# Substitutions in a nanobody against a Pseudomonas DUF6966 protein

The starting design was a 113-residue nanobody (VHH), modelled against a mostly helical face of a DUF6966 domain-containing protein from Pseudomonas.

Target sequence: MKDIRKISTTLARTAELLRTFGHPQWVDRLEECSLALPQDTAYAFSRLMSLYGGMGSINDVVLYENAKPLLDENNELQGLLSVLHQLCAGSH

Starting nanobody: EVQLVESGGGVVQPGGSLRLSCVASRIISNIELMAWYRQTPGNQRDWLATIWRSGTAIYADSVKGRFTVSRDNAKNTVYLQMNSLRPEDTALYYCRDYDNNYWGQGTLVTVSS

A model of the two together, with the target as the first chain:
Amino acid sequence: MKDIRKISTTLARTAELLRTFGHPQWVDRLEECSLALPQDTAYAFSRLMSLYGGMGSINDVVLYENAKPLLDENNELQGLLSVLHQLCAGSH
Amino acid sequence: EVQLVESGGGVVQPGGSLRLSCVASRIISNIELMAWYRQTPGNQRDWLATIWRSGTAIYADSVKGRFTVSRDNAKNTVYLQMNSLRPEDTALYYCRDYDNNYWGQGTLVTVSS
Repeated sequence: MKDIRKISTTLARTAELLRTFGHPQWVDRLEECSLALPQDTAYAFSRLMSLYGGMGSINDVVLYENAKPLLDENNELQGLLSVLHQLCAGSH
Repeated sequence: EVQLVESGGGVVQPGGSLRLSCVASRIISNIELMAWYRQTPGNQRDWLATIWRSGTAIYADSVKGRFTVSRDNAKNTVYLQMNSLRPEDTALYYCRDYDNNYWGQGTLVTVSS
């Protein structure tokens, strides 16, 4: 049984954080997954999992402000991404 | 209409402890994702910790090991246990409900030597 609400809420915060720090291409991909979740959960999970791994994946994103990497915001982002991965991987 | 109410702030000496509470209105039940932030004058709000309904939590490095977030879902309450407090922890502390995008009004913590 997949906790769709937990995944959706986690996705929404992750997208908000990425939008705040200027990553609209990643936001677009996360929002596609969020819209697909209630109707086609298997597709949405597959799309989400495809964002992880490899060079240039969502795991490589670094948040900046004024050309300096943000310590706590990157810590939050990586934590959110880790939880989201666990939620989606458990459904495969 | 009351959404989120923080409490437990006060004045404490360095090295001391405080426990903050954030009580959500019964109208907003089953909140999945809650967070604590803090703000000093002239600065933006800094993220401290996030907690899922399951009790899973993540922390900012600046507070990891000193602060612990927990929740009581039956009471719609999230807690922030703050230990080993430092003068730089002096701030207005906010909780945030990510499900409904609400903020509390804040509770003041002053760590004074």

Every structure and effect described here came from computational prediction, not measurement. Numbering runs sequentially along each chain and follows no antibody scheme.

In CDR1, N30, E32 and L33 covered target R5, K6 and T9. In CDR2, W52 lay among target K6, T10, L80 and V83, with S54 and I58 nearby. CDR3 residues R96 and D99 formed salt bridges with target E16 and R5, respectively, while Y98 hydrogen-bonded to target R13 and E76. From the framework, Y37 bonded to target R13, and W47 rested on target D72 and E76.

Each variant carried substitutions in the nanobody and was compared with the template, the best design up to that point.

## 1. S54->L

S54->L in CDR2 decreased predicted affinity. Serine had hydrogen-bonded to target K6, and with leucine the nanobody could not be placed reliably. A hydrocarbon side chain cannot accept a hydrogen bond from lysine, which may explain the loss.

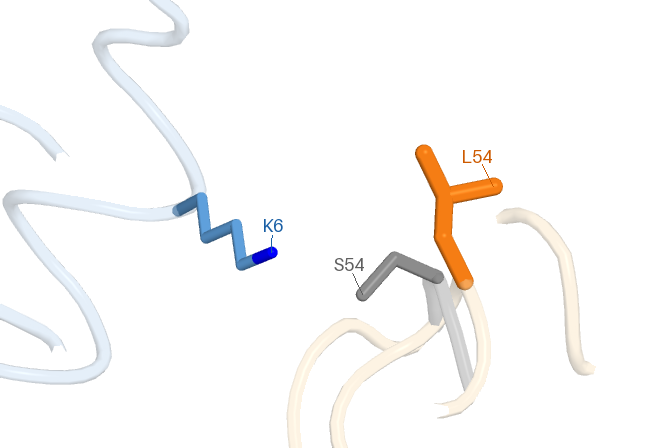
S54->L near target K6, with the old side chain in gray, the new one in orange and the target in blue. In every panel, a dashed line is a polar contact in that particular model; the text counts only contacts that most of the models share.

## 2. I58->T

The calculation strongly disfavored I58->T in CDR2. Isoleucine had rested against target G79, and the variant gave no dependable binding geometry. Glycine leaves a helix surface open to a partner's side chain, and the smaller, more polar threonine probably covered it less well.

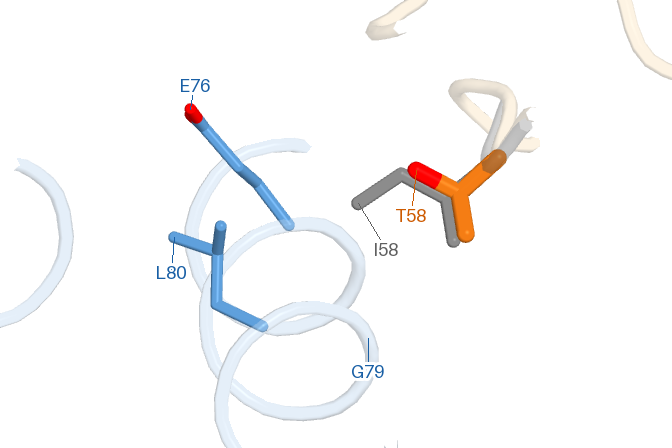
I58->T, overlaid on the earlier design's pose, with target E76, G79 and L80.

## 3. N30->I

With N30->I in CDR1, predicted affinity increased, and the variant became the template. The backbone hydrogen bond to target R5 survived, although asparagine's packing against R5 was lost. Elsewhere, binder R53 gained a salt bridge with target D3 while also approaching the positive R5. The benefit may have been indirect, since the contacts at position 30 did not explain it.

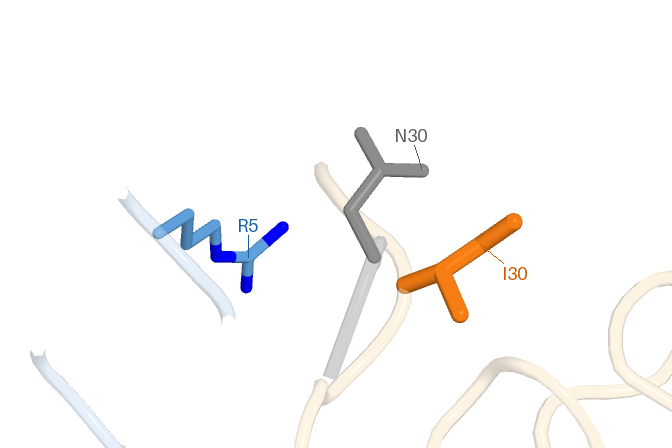
N30->I beside target R5.

## 4. W52->F/I58->T

The CDR2 pair W52->F/I58->T sharply decreased predicted affinity. Tryptophan had packed against target K6, L80 and V83 and hydrogen-bonded to T10, while isoleucine covered target G79 and L80. No trustworthy complex emerged. Phenylalanine lacks the indole hydrogen-bond donor, but I58->T had already been damaging alone, so the effect of W52->F remained unknown.

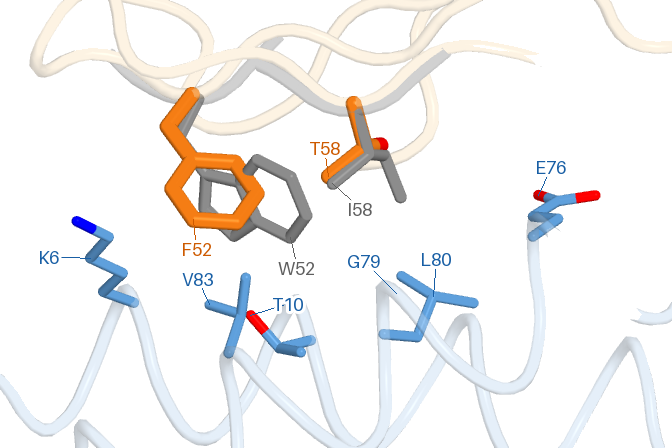
W52->F/I58->T, overlaid on the earlier design's pose, with target K6, T10, G79, L80 and V83.

## 5. E32->W

E32->W in CDR1 was strongly disfavored by the calculation. Glutamate had lain along target R5, K6 and T9, close to the similarly charged D3. Tryptophan removed that possible repulsion, yet the nanobody's placement became uncertain. The bulky ring may have fitted poorly where a slender, flexible acid had sat.

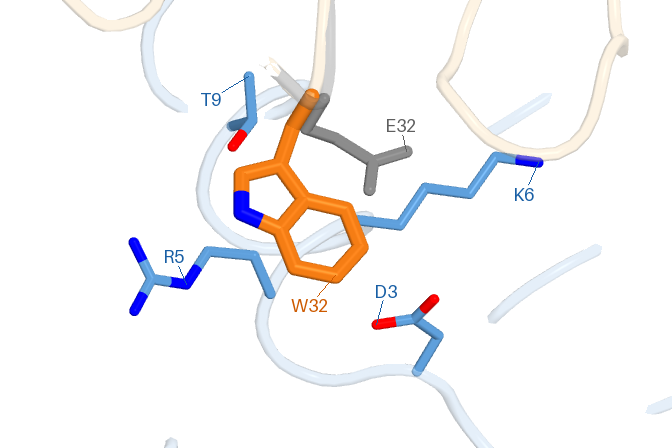
E32->W among target D3, R5, K6 and T9.

## 6. D99->E

The calculation favored D99->E in CDR3, and it was carried forward. Glutamate preserved the salt bridge with target R5 and added packing against target T9. Its extra methylene plausibly let the side chain lie on the helix while still reaching the arginine.

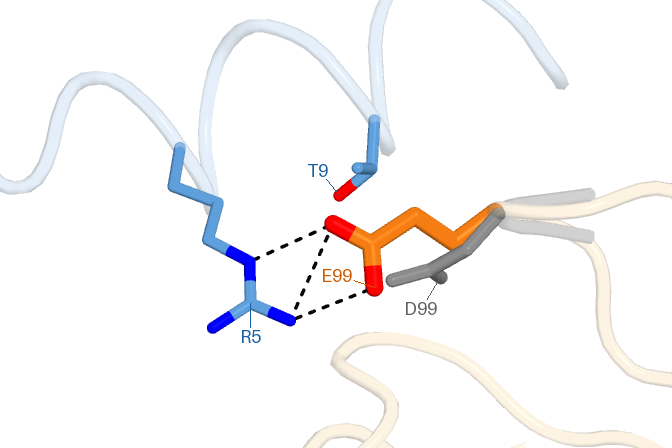
D99->E with target R5 and T9.

## 7. E32->D

Predicted affinity decreased with E32->D. The shorter acid exchanged glutamate's packing against target K6 and T9 for a hydrogen bond to T9, and binder T56 gained a hydrogen bond to target K6. With the charge unchanged, the result suggested that glutamate's reach and packing were worth more than the new bonds.

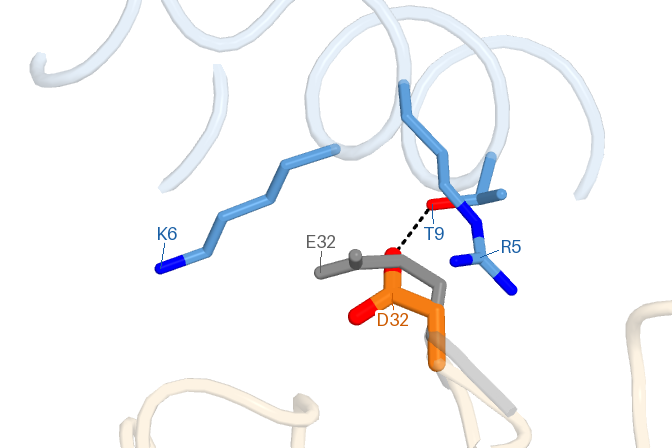
E32->D with target R5, K6 and T9.

## 8. I30->L/S54->Y

I30->L/S54->Y, spanning CDR1 and CDR2, brought a large decrease in predicted affinity. Leucine kept the backbone bond to target R5, but tyrosine lost serine's bond to target K6 and found no consistent partner. Binder D61 also stopped packing against target N75, and binder Y98 lost its hydrogen bond to target R13. Position 54 was a plausible cause, though neither substitution was tested alone.

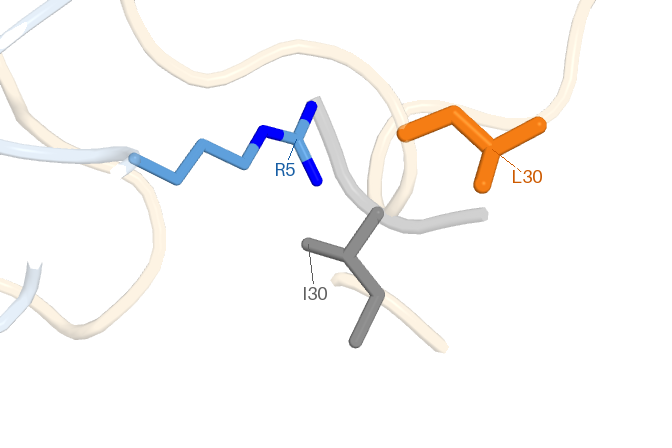
The I30->L substitution beside target R5.

## 9. S54->E

S54->E left predicted affinity essentially unchanged, so the template kept serine. The hydrogen bond to target K6 became a salt bridge, while binder D61 lost its packing against target N75. An acid was evidently tolerated beside the lysine, but any gain may have been offset by that loss or by the cost of ordering a longer side chain.

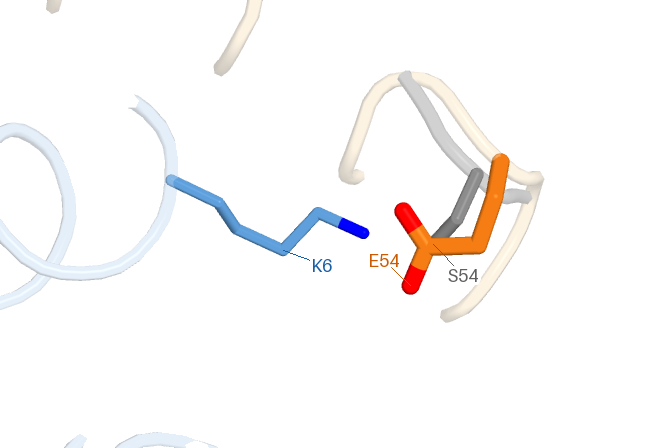
S54->E near target K6.

## 10. E32->Q/L33->Y

The calculation strongly disfavored E32->Q/L33->Y in CDR1. Glutamate had packed against target K6 and T9, whereas leucine only grazed target T9 and R13. The variant lacked a reliable docking arrangement, and this comparison could not separate the lost charge from the added aromatic bulk.

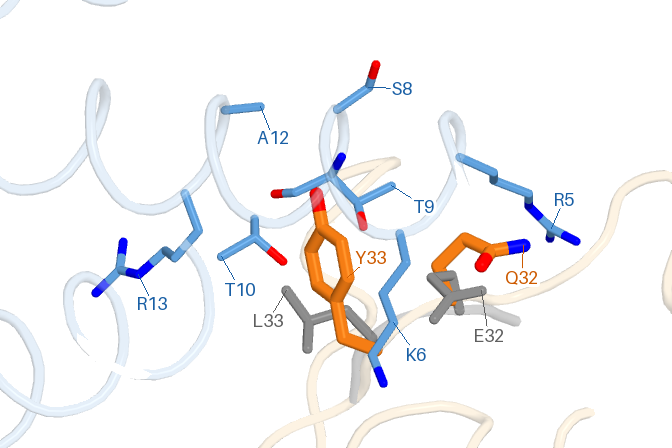
E32->Q/L33->Y, overlaid on the earlier design's pose, with target residues including R5, K6, T9 and R13.

## 11. I31->Y/T56->A

Predicted affinity decreased steeply with I31->Y/T56->A. In CDR1, I31 had made only glancing contact with target R5, as had T56 in CDR2 with target K6 and V83. The new complex was too uncertain to interpret, and those light contacts did not explain so large an effect.

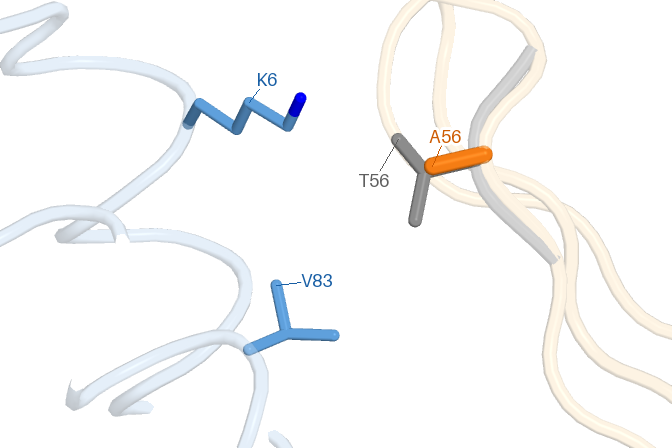
The T56->A substitution near target K6 and V83.

## 12. T50->K

T50->K in CDR2 was heavily disfavored by the calculation. Threonine had just reached target E76. Lysine might have paired with that acid, but no convincing binding mode was found. Its long, charged side chain may have been hard to accommodate between the two proteins.

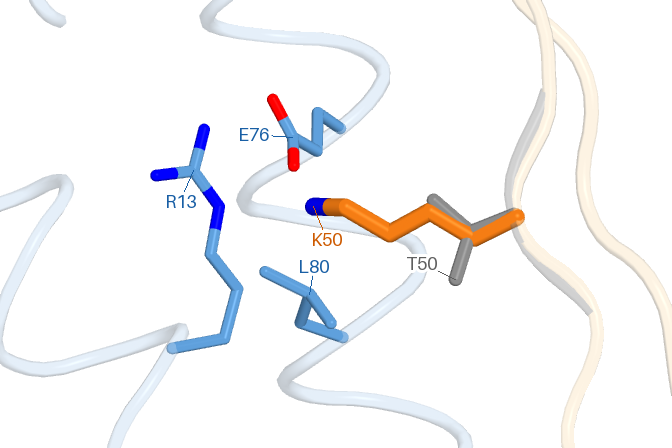
T50->K, overlaid on the earlier design's pose, with target R13, E76 and L80.

## 13. W52->L

W52->L greatly decreased predicted affinity. The indole had spanned target K6, L80 and V83 and bonded to T10, and without it the nanobody had no well-defined position. Leucine offers neither a broad ring nor a side-chain donor, so hydrophobicity alone appeared insufficient here.

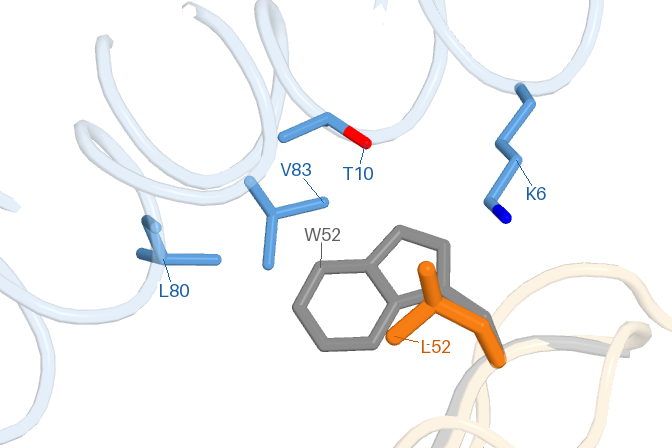
W52->L, overlaid on the earlier design's pose, with target K6, T10, L80 and V83.

## 14. E32->Q

On its own, E32->Q was strongly disfavored by the calculation. Glutamine is close in shape to the glutamate that had lain against target K6 and T9, yet it gave no reliable complex. The negative charge therefore seemed useful near target R5 and K6, despite the nearby D3. This substitution could have accounted for variant 10, leaving the effect of L33->Y unresolved.

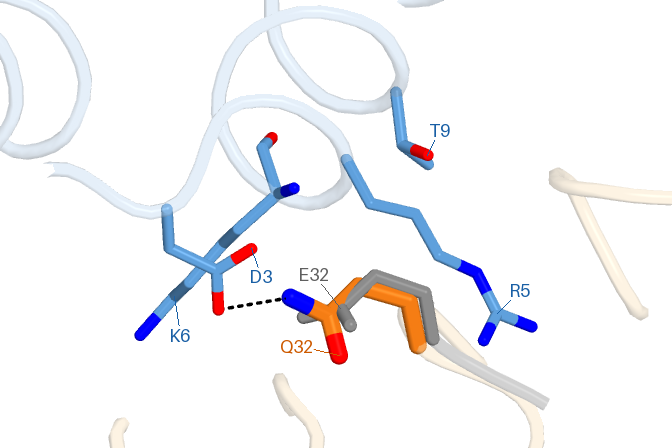
E32->Q among target D3, R5, K6 and T9.

## 15. W52->P/S54->R

A large decrease in predicted affinity followed W52->P/S54->R, and the binding geometry became uncertain. Proline removed the ring that had engaged target K6, T10, L80 and V83 and may have distorted CDR2. Arginine put a positive charge where serine had bonded to the positive K6. Either or both could have been responsible.

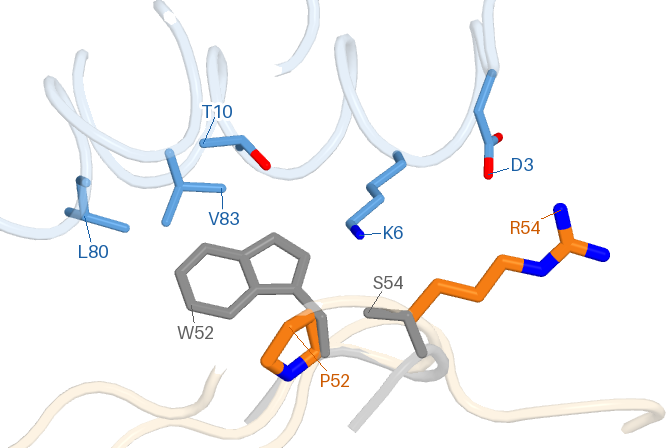
W52->P/S54->R, overlaid on the earlier design's pose, with target D3, K6, T10, L80 and V83.

## 16. Y98->L

Y98->L in CDR3 increased predicted affinity and entered the template. Leucine gave up tyrosine's hydrogen bonds to target R13 and E76 but still packed against R13. Binder L33 now also packed against that arginine, and binder T56 bonded to target K6. The smaller side chain may have let its neighbors settle more closely, outweighing the lost bonds.

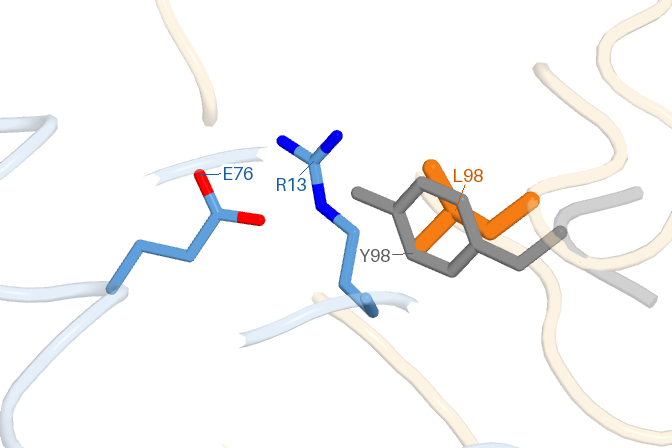
Y98->L with target R13 and E76.

## 17. S54->W

The calculation disfavored S54->W. Tryptophan replaced the hydrogen bond to target K6 with packing against K6 and L87. Meanwhile, binder W52 lost its packing against K6, T56 lost its bond to K6, and I58 no longer packed against target L80. The large ring seemed to gain its contacts at the expense of the rest of CDR2.

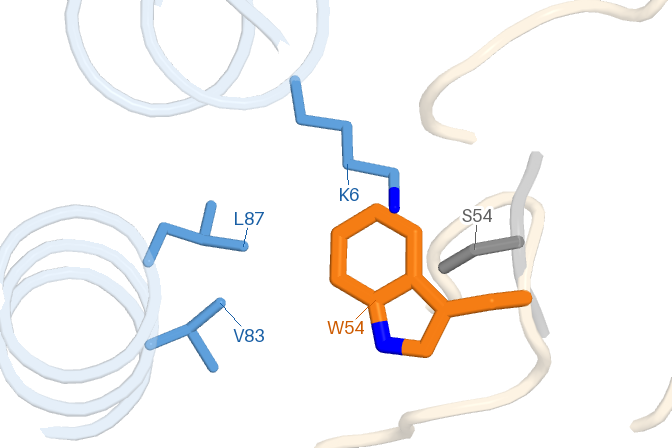
S54->W with target K6, V83 and L87.

## 18. T50->N/S54->D

T50->N/S54->D was favored by the calculation, and both CDR2 substitutions were kept. Asparagine hydrogen-bonded to target E76, which threonine had only brushed. Aspartate replaced serine's hydrogen bond with a salt bridge and packing against target K6, although it lay near the acidic target D3. Both side chains found complementary partners, but neither was tested alone, so the credit belonged to the pair.

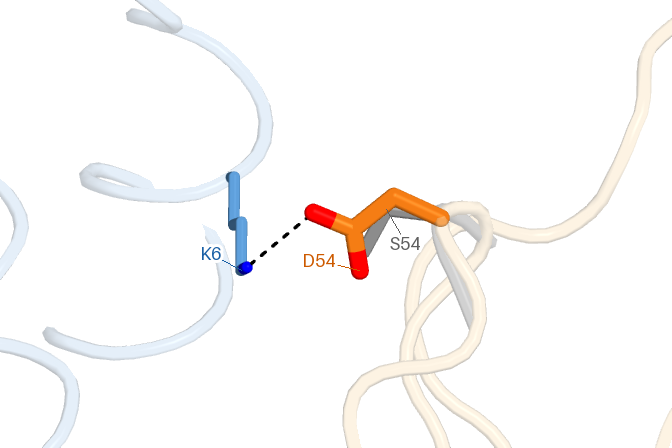
The S54->D substitution near target K6.

## 19. R53->Y

Predicted affinity stayed about level with R53->Y in CDR2, and the template retained arginine. R53 had sat near the similarly charged target R5, whereas tyrosine made no persistent contact. Binder I30 gained packing against R5, and binder E32 was no longer close to target D3. These seemingly helpful changes brought no clear gain, for reasons the contacts did not reveal.

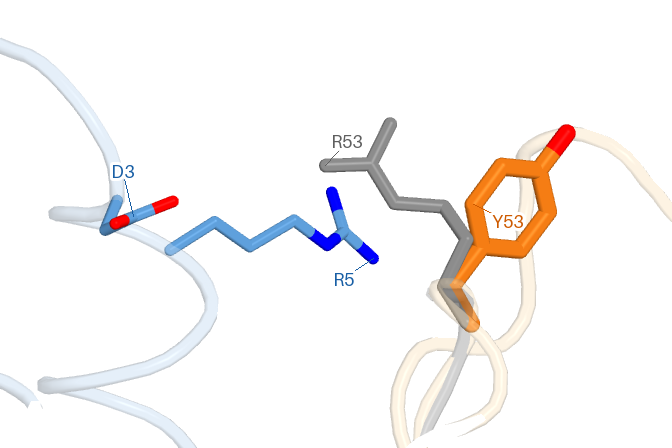
R53->Y near target D3 and R5.

## The final design and what the target wants

The best design was variant 18, carrying N30->I/T50->N/S54->D/Y98->L/D99->E. The calculation strongly favored it over the start, and its interface was predicted with confidence.

Final nanobody: EVQLVESGGGVVQPGGSLRLSCVASRIISIIELMAWYRQTPGNQRDWLANIWRDGTAIYADSVKGRFTVSRDNAKNTVYLQMNSLRPEDTALYYCRDLENNYWGQGTLVTVSS

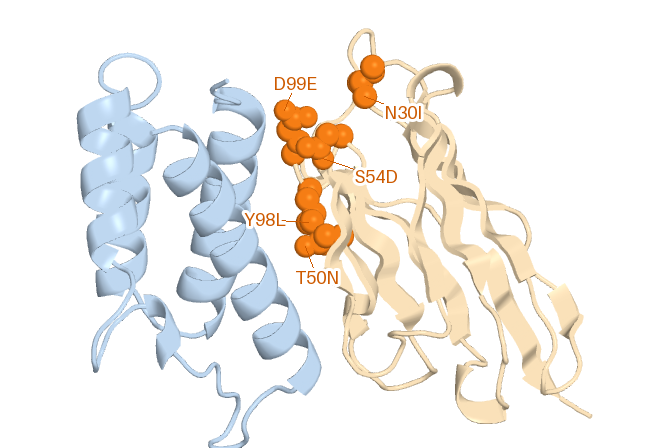
The whole final complex, with the target in pale blue, the binder in pale orange and side chains that differ from the start as orange spheres.

The predictions favored acidic side chains around target R5 and K6. Binder position 32 needed both the length and the charge of glutamate, and glutamate also outperformed aspartate at 99. Position 54 suited a polar or acidic partner for K6: serine and glutamate were comparable, and aspartate was favored together with N50, which bonded to target E76.

Over target G79, L80 and V83, the predictions favored keeping binder W52 and I58, a broad ring able to bond to target T10 and a branched hydrocarbon. Around target R13, leucine was preferred to tyrosine at binder position 98, packing on the arginine along with L33. Isoleucine was preferred to asparagine at 30, where the contact ran through the backbone. Binder Y37, W47, D61 and R96 also engaged the target, but were never varied.

The calculation argued against shortening or neutralizing binder E32, shrinking W52 or I58, placing lysine at 50, or putting large hydrophobic residues at 54. Lightly contacting positions were not necessarily free to change, as I31->Y/T56->A showed. Overall, the predictions favored modest adjustments of reach and polarity that left the central CDR2 packing intact.